# Changing an antibody against a Streptomyces oxidase

The surface this antibody Fv covers combines exposed strands, short helices and loops, with hydrophobic patches set among charged side chains. It belongs to a pyridoxamine 5'-phosphate oxidase family protein from an unclassified Streptomyces.

Target, possibly one domain of the protein: MSRATVELPAGTRAFLTSPRTATLTTLRPDGTPHVTPVHFTFDATTGLVRVTTRAAARKARNVSAGGPAARVALCQADGFRWVTLEGRAAVTDDPACLAEAVRRYTARYRTAPPTPLDLVVVEIAVDRVLSLNL

Starting antibody: VH: QVQLQQSGSEMARPGASVKLPCKASGDFLQFHNLHWVKQRHGHGPEWIGNIHPYDGRTNYAEKFKNKVTLTVDRSSRTVYMHLSRLTSEDSAVYYCTRRDRYTETVYWGQGTSLTVSS VL: DILMTQTPLSLPVSLGDQASISCRSSQNLLGLFGVNYLEWYLQRPGQSPKLLIYKVSNRASGVPDRFSGSGSGTDFTLKISRVEAEDLGIYYCFQRGVIPHTFGGGTKLEIK

Computed backbone of the complex, before any changes:
Amino acid sequence: MSRATVELPAGTRAFLTSPRTATLTTLRPDGTPHVTPVHFTFDATTGLVRVTTRAAARKARNVSAGGPAARVALCQADGFRWVTLEGRAAVTDDPACLAEAVRRYTARYRTAPPTPLDLVVVEIAVDRVLSLNL
Amino acid sequence: QVQLQQSGSEMARPGASVKLPCKASGDFLQFHNLHWVKQRHGHGPEWIGNIHPYDGRTNYAEKFKNKVTLTVDRSSRTVYMHLSRLTSEDSAVYYCTRRDRYTETVYWGQGTSLTVSS
Amino acid sequence: DILMTQTPLSLPVSLGDQASISCRSSQNLLGLFGVNYLEWYLQRPGQSPKLLIYKVSNRASGVPDRFSGSGSGTDFTLKISRVEAEDLGIYYCFQRGVIPHTFGGGTKLEIK
Repeated sequence: MSRATVELPAGTRAFLTSPRTATLTTLRPDGTPHVTPVHFTFDATTGLVRVTTRAAARKARNVSAGGPAARVALCQADGFRWVTLEGRAAVTDDPACLAEAVRRYTARYRTAPPTPLDLVVVEIAVDRVLSLNL
Repeated sequence: QVQLQQSGSEMARPGASVKLPCKASGDFLQFHNLHWVKQRHGHGPEWIGNIHPYDGRTNYAEKFKNKVTLTVDRSSRTVYMHLSRLTSEDSAVYYCTRRDRYTETVYWGQGTSLTVSS
Repeated sequence: DILMTQTPLSLPVSLGDQASISCRSSQNLLGLFGVNYLEWYLQRPGQSPKLLIYKVSNRASGVPDRFSGSGSGTDFTLKISRVEAEDLGIYYCFQRGVIPHTFGGGTKLEIK
């Protein structure tokens, strides 16, 4: 089964494992951008990014409203070093997907994420990478 | 609207293997687990397992681990359930089902009726 | 595996009656993050199951408000305030919070 993932250099993968905040950009239904800070995890094996959030959050609603091909961008920066990960996104509350997102979050940030009753995960299938100074 | 297309009937001999398709239309499989359910005539449904079509991750009920293998062919938008070493106990209707988180809707295929007989 | 036990197995009613179906899980269904992934399905003859209630008490799209779900922990109830002919069939509770996902044994709602 072929993978539709982007291969990343080792330095870029290492940068993406540091427990930093990134920005996530989603599009509102009227096409205007919405940008907020997020915690995220990146699975280098599959190219999947995970962002836990609330179902009611604007970022989750924006992804849901954009339908099956909704595109998002996530940028992690540290001074002049940065990586932007772009891809298609979807929202799920599947308990196995939530459990995996929480496990990965906890490993990266050394604490459990907030887990409200309307917890969902935004999954991003990364297909484009932009970076500088890495 | 998402539709899950299954074959209507399949026949097989004891000891053989079969491969039951579930083809998704519309918004395809990328981030939504697809589940399989067995229902013998006159009995309640049993959950068999699922597959995440993007990362290939599977889960199986213990009863089915040595009977069933789930695979996905992304190019054809089809999930396959492989059943091996068939017996008359495997004669049943097999449903594939998928949940749409956005609309809180569950889609069911029409079911495949598998008959295992000599 | 979580065993889901439904009572009664058969529920004869007259049209217009209130009906109540119980589902008990062998383990607490407060699964991931305090959410009970407990659902109710109706299966009419010759059809696949149809989702009625998800997360204990939320009606699926298109389900009439005469259907209501309640409960927590290990004890859950589906109520139908006024049974109509289209409500006849077999009701299943279902949990999807823990793998393997499991169905109850079913309750047949039928006319006296």

Every structure here is modelled, and every outcome comes from a computed assessment of the interface rather than a binding measurement.

Each mutant is compared with the parent sequence, the best design so far. Numbering runs sequentially along each chain. Antibody residues are marked heavy or light; the others belong to the target.

## Heavy histidine 32 to tyrosine

Heavy His32, in CDR-H1, only grazes the target's Val91. The mutant comes out ahead in the prediction and becomes the parent sequence. Tyrosine rests against Thr92, its larger ring probably reaching the strand more easily.

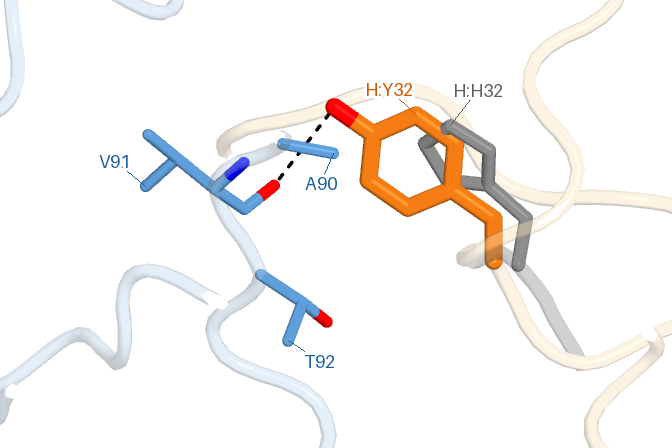
Heavy histidine 32 to tyrosine beside Ala90, Val91 and Thr92, with the old side chain gray, the new one orange and target residues blue. Here and below, any dashes link polar atoms that lie close in one sampled model; the text counts only contacts that most of the models share.

## Heavy leucine 29 to isoleucine

Heavy Leu29 lies against the target's Pro68. The change brings a predicted loss. Isoleucine holds no steady contact, and heavy-chain bonds to Asp94, Glu123 and Arg50 disappear. Branching nearer the backbone may shift CDR-H1 and its neighbors.

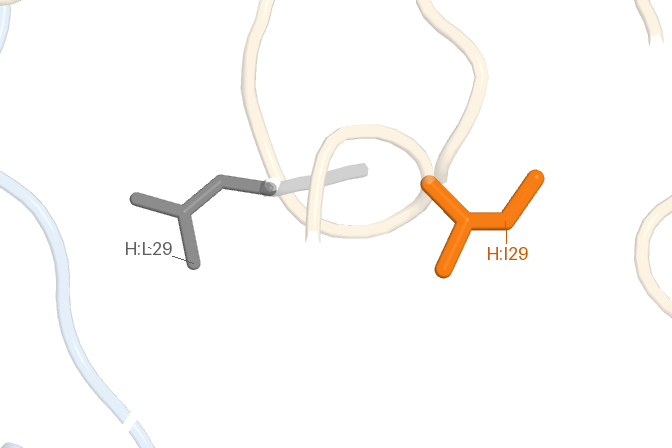
Heavy leucine 29 to isoleucine, with the old binder laid onto the new pose.

## Light glycine 34 to valine

Light Gly34, in CDR-L1, brushes the target's Leu117. This mutant is a poorer predicted binder. Valine adds no packing, while heavy Glu104 ends up near the like-charged Asp93. The loop may need glycine's backbone freedom.

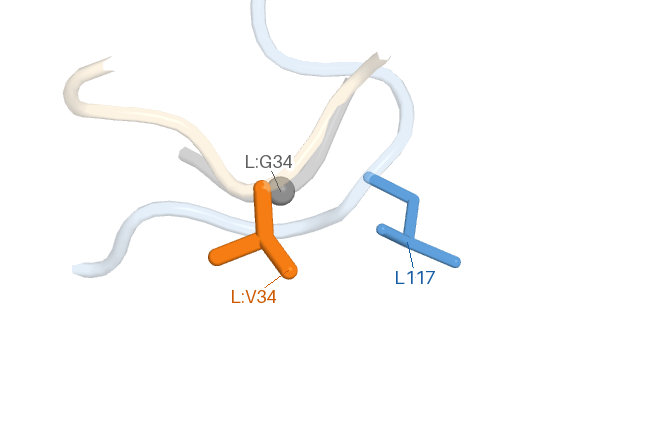
Light glycine 34 to valine near Leu117.

## Light tyrosine 37 to glutamate

Light Tyr37 hydrogen-bonds to the backbone of the target's Asp93 and leans on Pro95. The predicted loss is large. Glutamate keeps neither contact, probably because it lacks a ring to cover the proline and brings negative charge to an acidic loop.

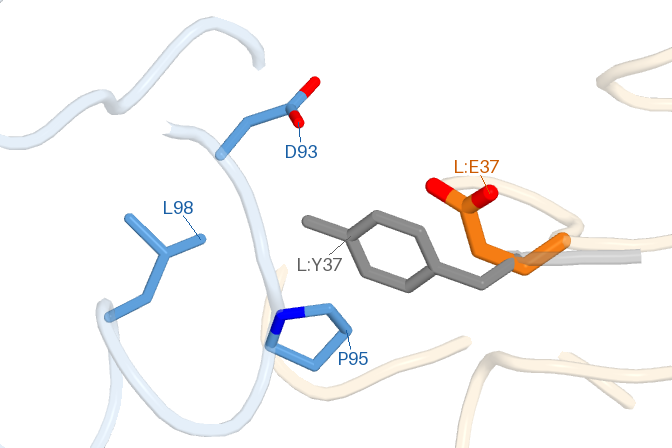
Light tyrosine 37 to glutamate beside Asp93, Pro95 and Leu98.

## Heavy phenylalanine 31 to tyrosine

Heavy Phe31 covers the target's Arg88, Ala89, Ala90 and Ala125. The mutant falls far behind in the prediction, with no reliable placement on the target. A hydroxyl may be hard to accommodate on this largely nonpolar patch, though no contacts are available to confirm that.

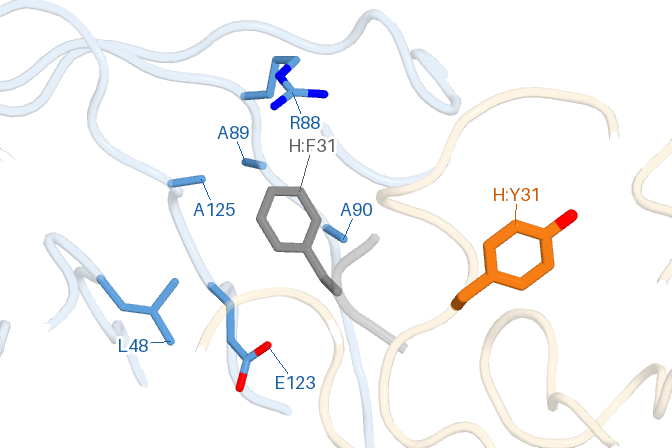
Heavy phenylalanine 31 to tyrosine, laid onto the parent's pose near Arg88, Ala90 and Ala125.

## Heavy tyrosine 54 to aspartate and arginine 101 to glutamate; light glycine 34 to asparagine and tyrosine 37 to tryptophan

Heavy Tyr54 bonds to the target's Thr46 backbone and packs against Thr46, Leu48 and Ala125. Heavy Arg101 skims Val91, light Gly34 skims Leu117, and light Tyr37 holds Asp93 and Pro95.

The combination is far inferior by the score, and its pose is uncertain. Two new acids facing a target with several carboxylates could be responsible, but no single change can be blamed.

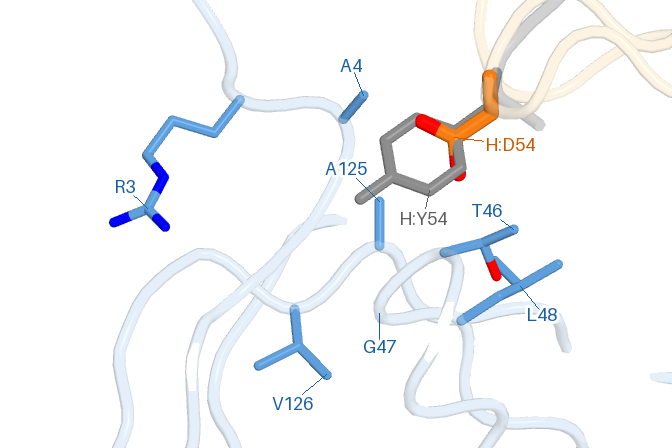
Heavy tyrosine 54 to aspartate, laid onto the parent's pose near Thr46, Leu48 and Ala125.

## Heavy phenylalanine 31 to tryptophan

Heavy Phe31 spans the target's Arg88 to Ala90 and reaches Ala125. Tryptophan comes out behind in the prediction. It retains Arg88 and Ala90 but loses Ala89 and Ala125, suggesting a poorer fit. Size cannot be the whole explanation, since the smaller tyrosine fares worse.

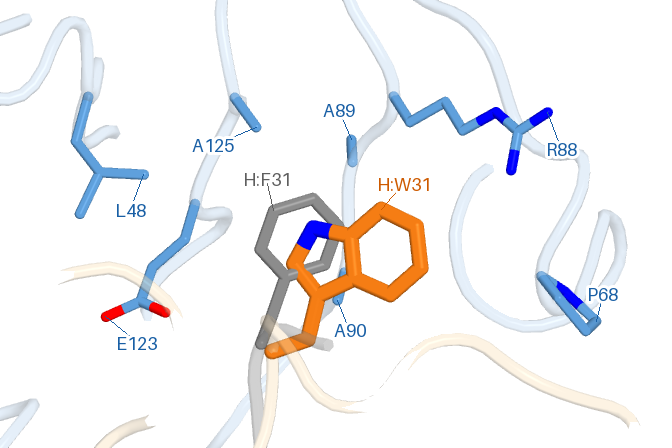
Heavy phenylalanine 31 to tryptophan beside Arg88, Ala89, Ala90 and Ala125.

## Heavy tyrosine 54 to glutamine

In CDR-H2, heavy Tyr54 combines a bond to the target's Thr46 backbone with packing on Thr46, Leu48 and Ala125. The result is a predicted gain, and the change is kept.

Glutamine preserves the hydrogen bond and the Leu48 contact, while heavy Asp27 trades Pro68 for a salt bridge with Arg88. A slimmer hydrogen-bond donor apparently serves here without a ring.

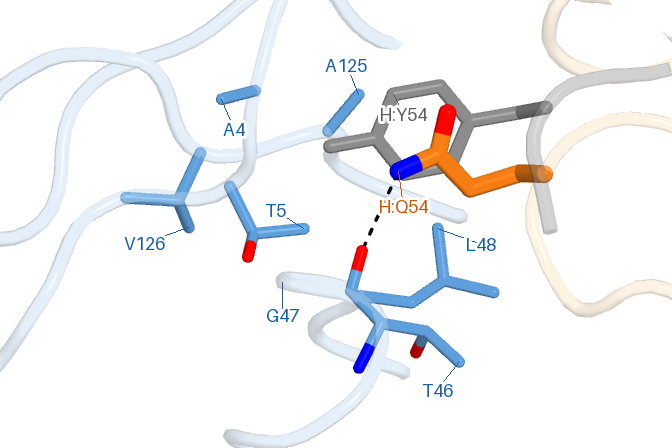
Heavy tyrosine 54 to glutamine beside Thr46, Leu48 and Ala125.

## Light tyrosine 37 to phenylalanine

This change removes the hydroxyl with which light Tyr37 bonds to the target's Asp93 backbone. The mutant is inferior by the score. Its ring still meets Pro95, but that bond and the heavy Asp27 bridge to Arg88 are gone. New contacts, including a bridge from light Arg96 to Asp93, apparently fail to compensate.

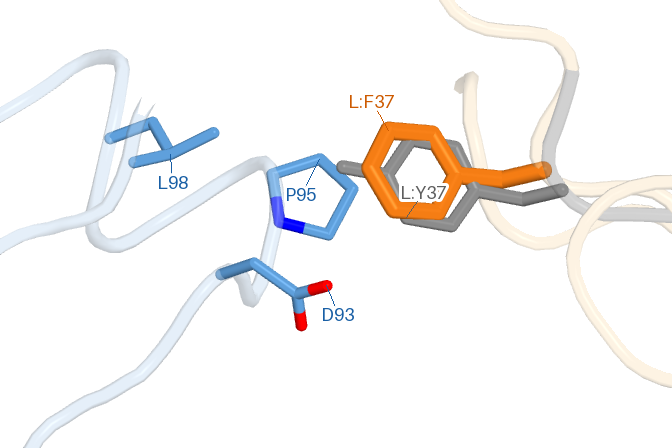
Light tyrosine 37 to phenylalanine beside Asp93, Pro95 and Leu98.

## Heavy phenylalanine 31 to methionine, threonine 58 to isoleucine, arginine 101 to valine and glutamate 104 to lysine

Heavy Phe31 lies across the target's Arg88 to Ala90 and Glu123 to Ala125, and heavy Arg101 forms a salt bridge with Asp93. Heavy Thr58 and Glu104 have no steady contacts.

This mutant is a better predicted binder, so all four changes enter the parent sequence. Heavy Met31 covers Ala89, Ala90, Glu123 and Ala125, and heavy Val101 fits against Val91, Thr92 and Asp93. Heavy Ile58 and Lys104 make no lasting contact, and light Tyr37 loses its hydrogen bond. Nonpolar packing and one less acid near Asp93 may help, but the credit cannot be divided.

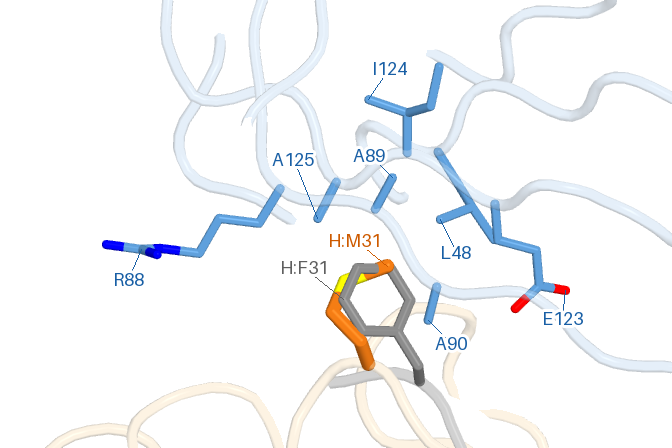
Heavy phenylalanine 31 to methionine beside Ala89, Ala90, Glu123 and Ala125.

## Heavy tyrosine 32 to phenylalanine

Heavy Tyr32 now rests on the target's Ala90. The mutant comes out level in the prediction, and tyrosine stays. Phenylalanine meets Pro68 instead, suggesting that the six-membered ring matters more than its hydroxyl.

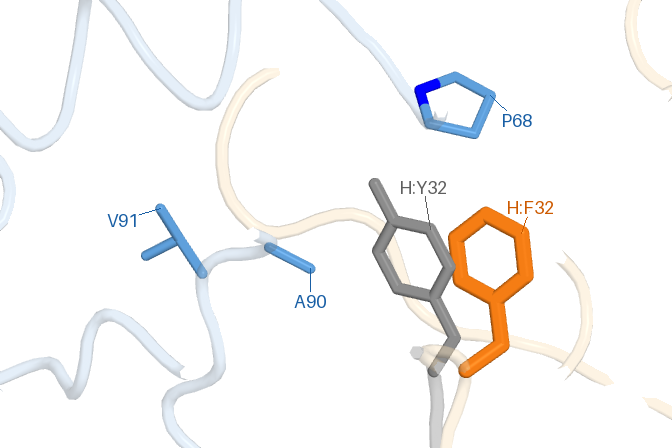
Heavy tyrosine 32 to phenylalanine near Pro68, Ala90 and Val91.

## Heavy aspartate 27 to valine, isoleucine 58 to proline and arginine 99 to isoleucine; light tyrosine 37 to leucine

Heavy Asp27 pairs with the target's Arg88, heavy Ile58 has no steady partner, heavy Arg99 grazes Asp93, and light Tyr37 covers Pro95.

Together the changes bring a large predicted loss. Heavy Val27 meets Pro68 and light Leu37 keeps Pro95, but heavy Pro58 and Ile99 hold nothing. Heavy Arg57 loses a bond to the Ala96 backbone. Proline may distort CDR-H2, and removing a positive charge near Asp93 could also hurt.

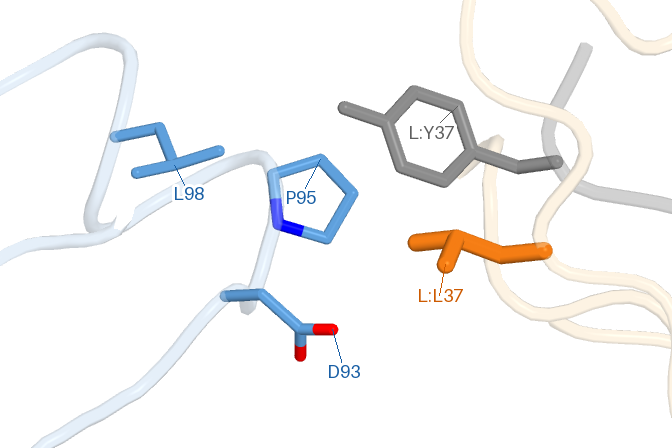
Light tyrosine 37 to leucine beside Asp93, Pro95 and Leu98.

## Heavy proline 53 to valine and valine 101 to phenylalanine; light valine 35 to threonine and glycine 97 to lysine

Heavy Val101 sits on the target's Val91 to Asp93, and light Val35 on Leu117. Heavy Pro53 and light Gly97 just brush Met1 and Pro95, respectively.

There is no clear predicted gain or loss, so the parent sequence stands. Heavy Phe101 reaches Ala55 and Val120, but light Thr35 loosens from Leu117 and heavy Asn33 loses its bond to Asp94. Heavy Val53 and light Lys97 add no firm contact. These effects may cancel.

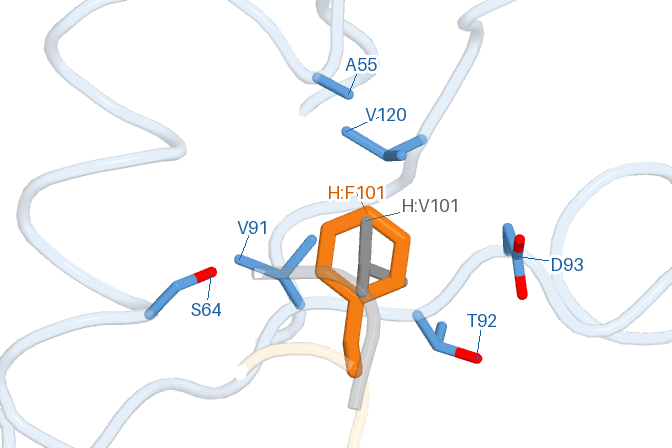
Heavy valine 101 to phenylalanine among Ala55, Val91, Asp93 and Val120.

## Heavy tyrosine 102 to histidine

Heavy Tyr102, in CDR-H3, lies against the target's helical Ser64 and Ala65. The mutant ties by the score and is not kept. Histidine retains only Ser64, so the Ala65 contact seems to contribute little.

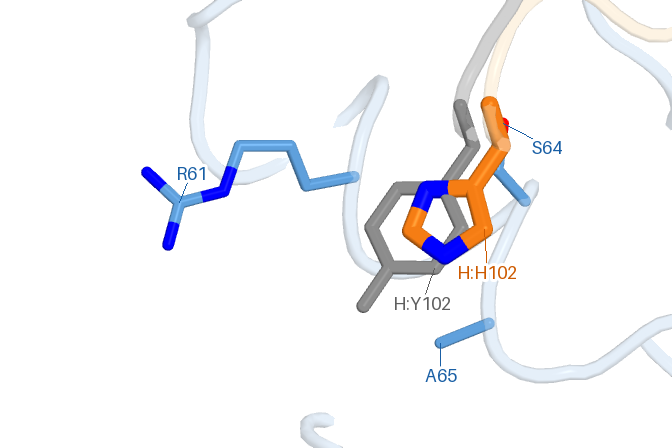
Heavy tyrosine 102 to histidine near Arg61, Ser64 and Ala65.

## Heavy arginine 57 to phenylalanine

Heavy Arg57 bonds to the target's Ala96 backbone and lies against Glu100, although it is also near the positive Arg50. The mutant is a poorer predicted binder. Phenylalanine finds no steady contact, suggesting that arginine's reach and polar tip outweigh the nearby repulsion.

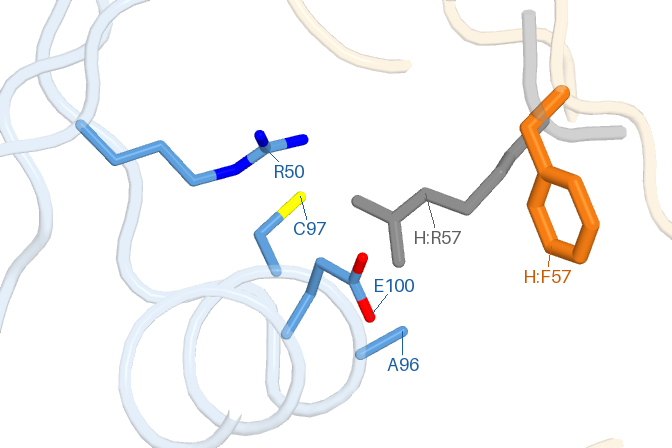
Heavy arginine 57 to phenylalanine near Arg50, Ala96 and Glu100.

## Heavy aspartate 55 to alanine

Heavy Asp55 forms a salt bridge with the target's Arg50 but also sits near the negative Glu123. Alanine comes out ahead in the prediction and joins the parent sequence.

It makes only glancing contacts, while heavy Met31 gains Leu48, heavy Phe28 gains Arg88, and heavy Arg57 packs against Ala96. The heavy Asp27 bridge and heavy Asn33 hydrogen bond are lost. Repulsion and the cost of stripping water from aspartate may have exceeded the value of its salt bridge.

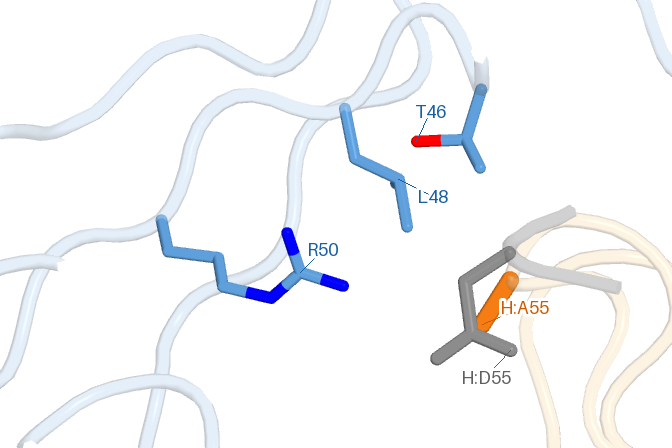
Heavy aspartate 55 to alanine beside Thr46, Leu48 and Arg50.

## Heavy phenylalanine 28 to glutamine, arginine 57 to lysine and valine 101 to lysine; light valine 35 to methionine

Heavy Phe28 covers the target's Pro68 and Arg88, and heavy Arg57 touches Ala96 and pairs with Glu100. Heavy Val101 meets Thr92 and Asp93, and light Val35 meets Leu117.

The mutant is inferior by the score. Heavy Gln28 keeps only Arg88, light Met35 moves to Leu98 and Leu119, and neither lysine holds a contact. Positive charge alone seems insufficient, though these changes are not separated.

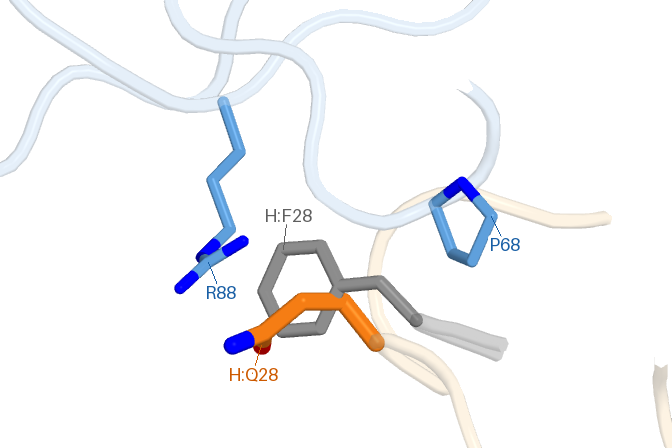
Heavy phenylalanine 28 to glutamine beside Pro68 and Arg88.

## The resulting antibody

The best design overall is the heavy Ala55 mutant, which also carries heavy Met31, Tyr32, Gln54, Ile58, Val101 and Lys104. It is a far better predicted binder than the starting antibody, with a confidently modelled interface.

Final sequence: VH: QVQLQQSGSEMARPGASVKLPCKASGDFLQMYNLHWVKQRHGHGPEWIGNIHPQAGRINYAEKFKNKVTLTVDRSSRTVYMHLSRLTSEDSAVYYCTRRDVYTKTVYWGQGTSLTVSS VL: DILMTQTPLSLPVSLGDQASISCRSSQNLLGLFGVNYLEWYLQRPGQSPKLLIYKVSNRASGVPDRFSGSGSGTDFTLKISRVEAEDLGIYYCFQRGVIPHTFGGGTKLEIK

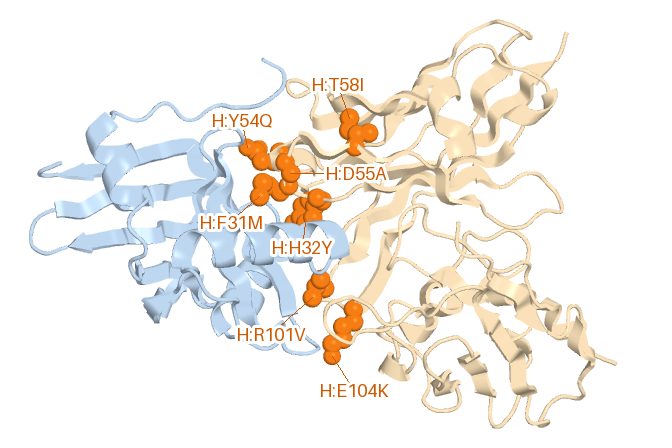
The final complex, with the target pale blue, the binder pale orange and side chains that differ from the start as orange spheres.

## What the predictions favor against this target

On the target's strands, the predictions favor fitted nonpolar packing: methionine or phenylalanine at heavy 31 over Ala90 and Ala125, a six-membered ring at heavy 32, and a hydrophobic residue at heavy 101 beside Thr92. Near Thr46 and Leu48, they favor glutamine at heavy 54 and a small, neutral heavy 55.

The target's acids are met by heavy Arg57 at Glu100, heavy His52 at Glu123, and light Lys55 and Arg96 at Asp93. Light Tyr37 covers Pro95, and light Phe33, never varied, covers Leu98, Val102 and Leu119.

The predictions argue against tyrosine or tryptophan at heavy 31, branching near the backbone at heavy 29 or light 34, and replacing heavy Arg57 or light Tyr37, especially with an acid beside Asp93.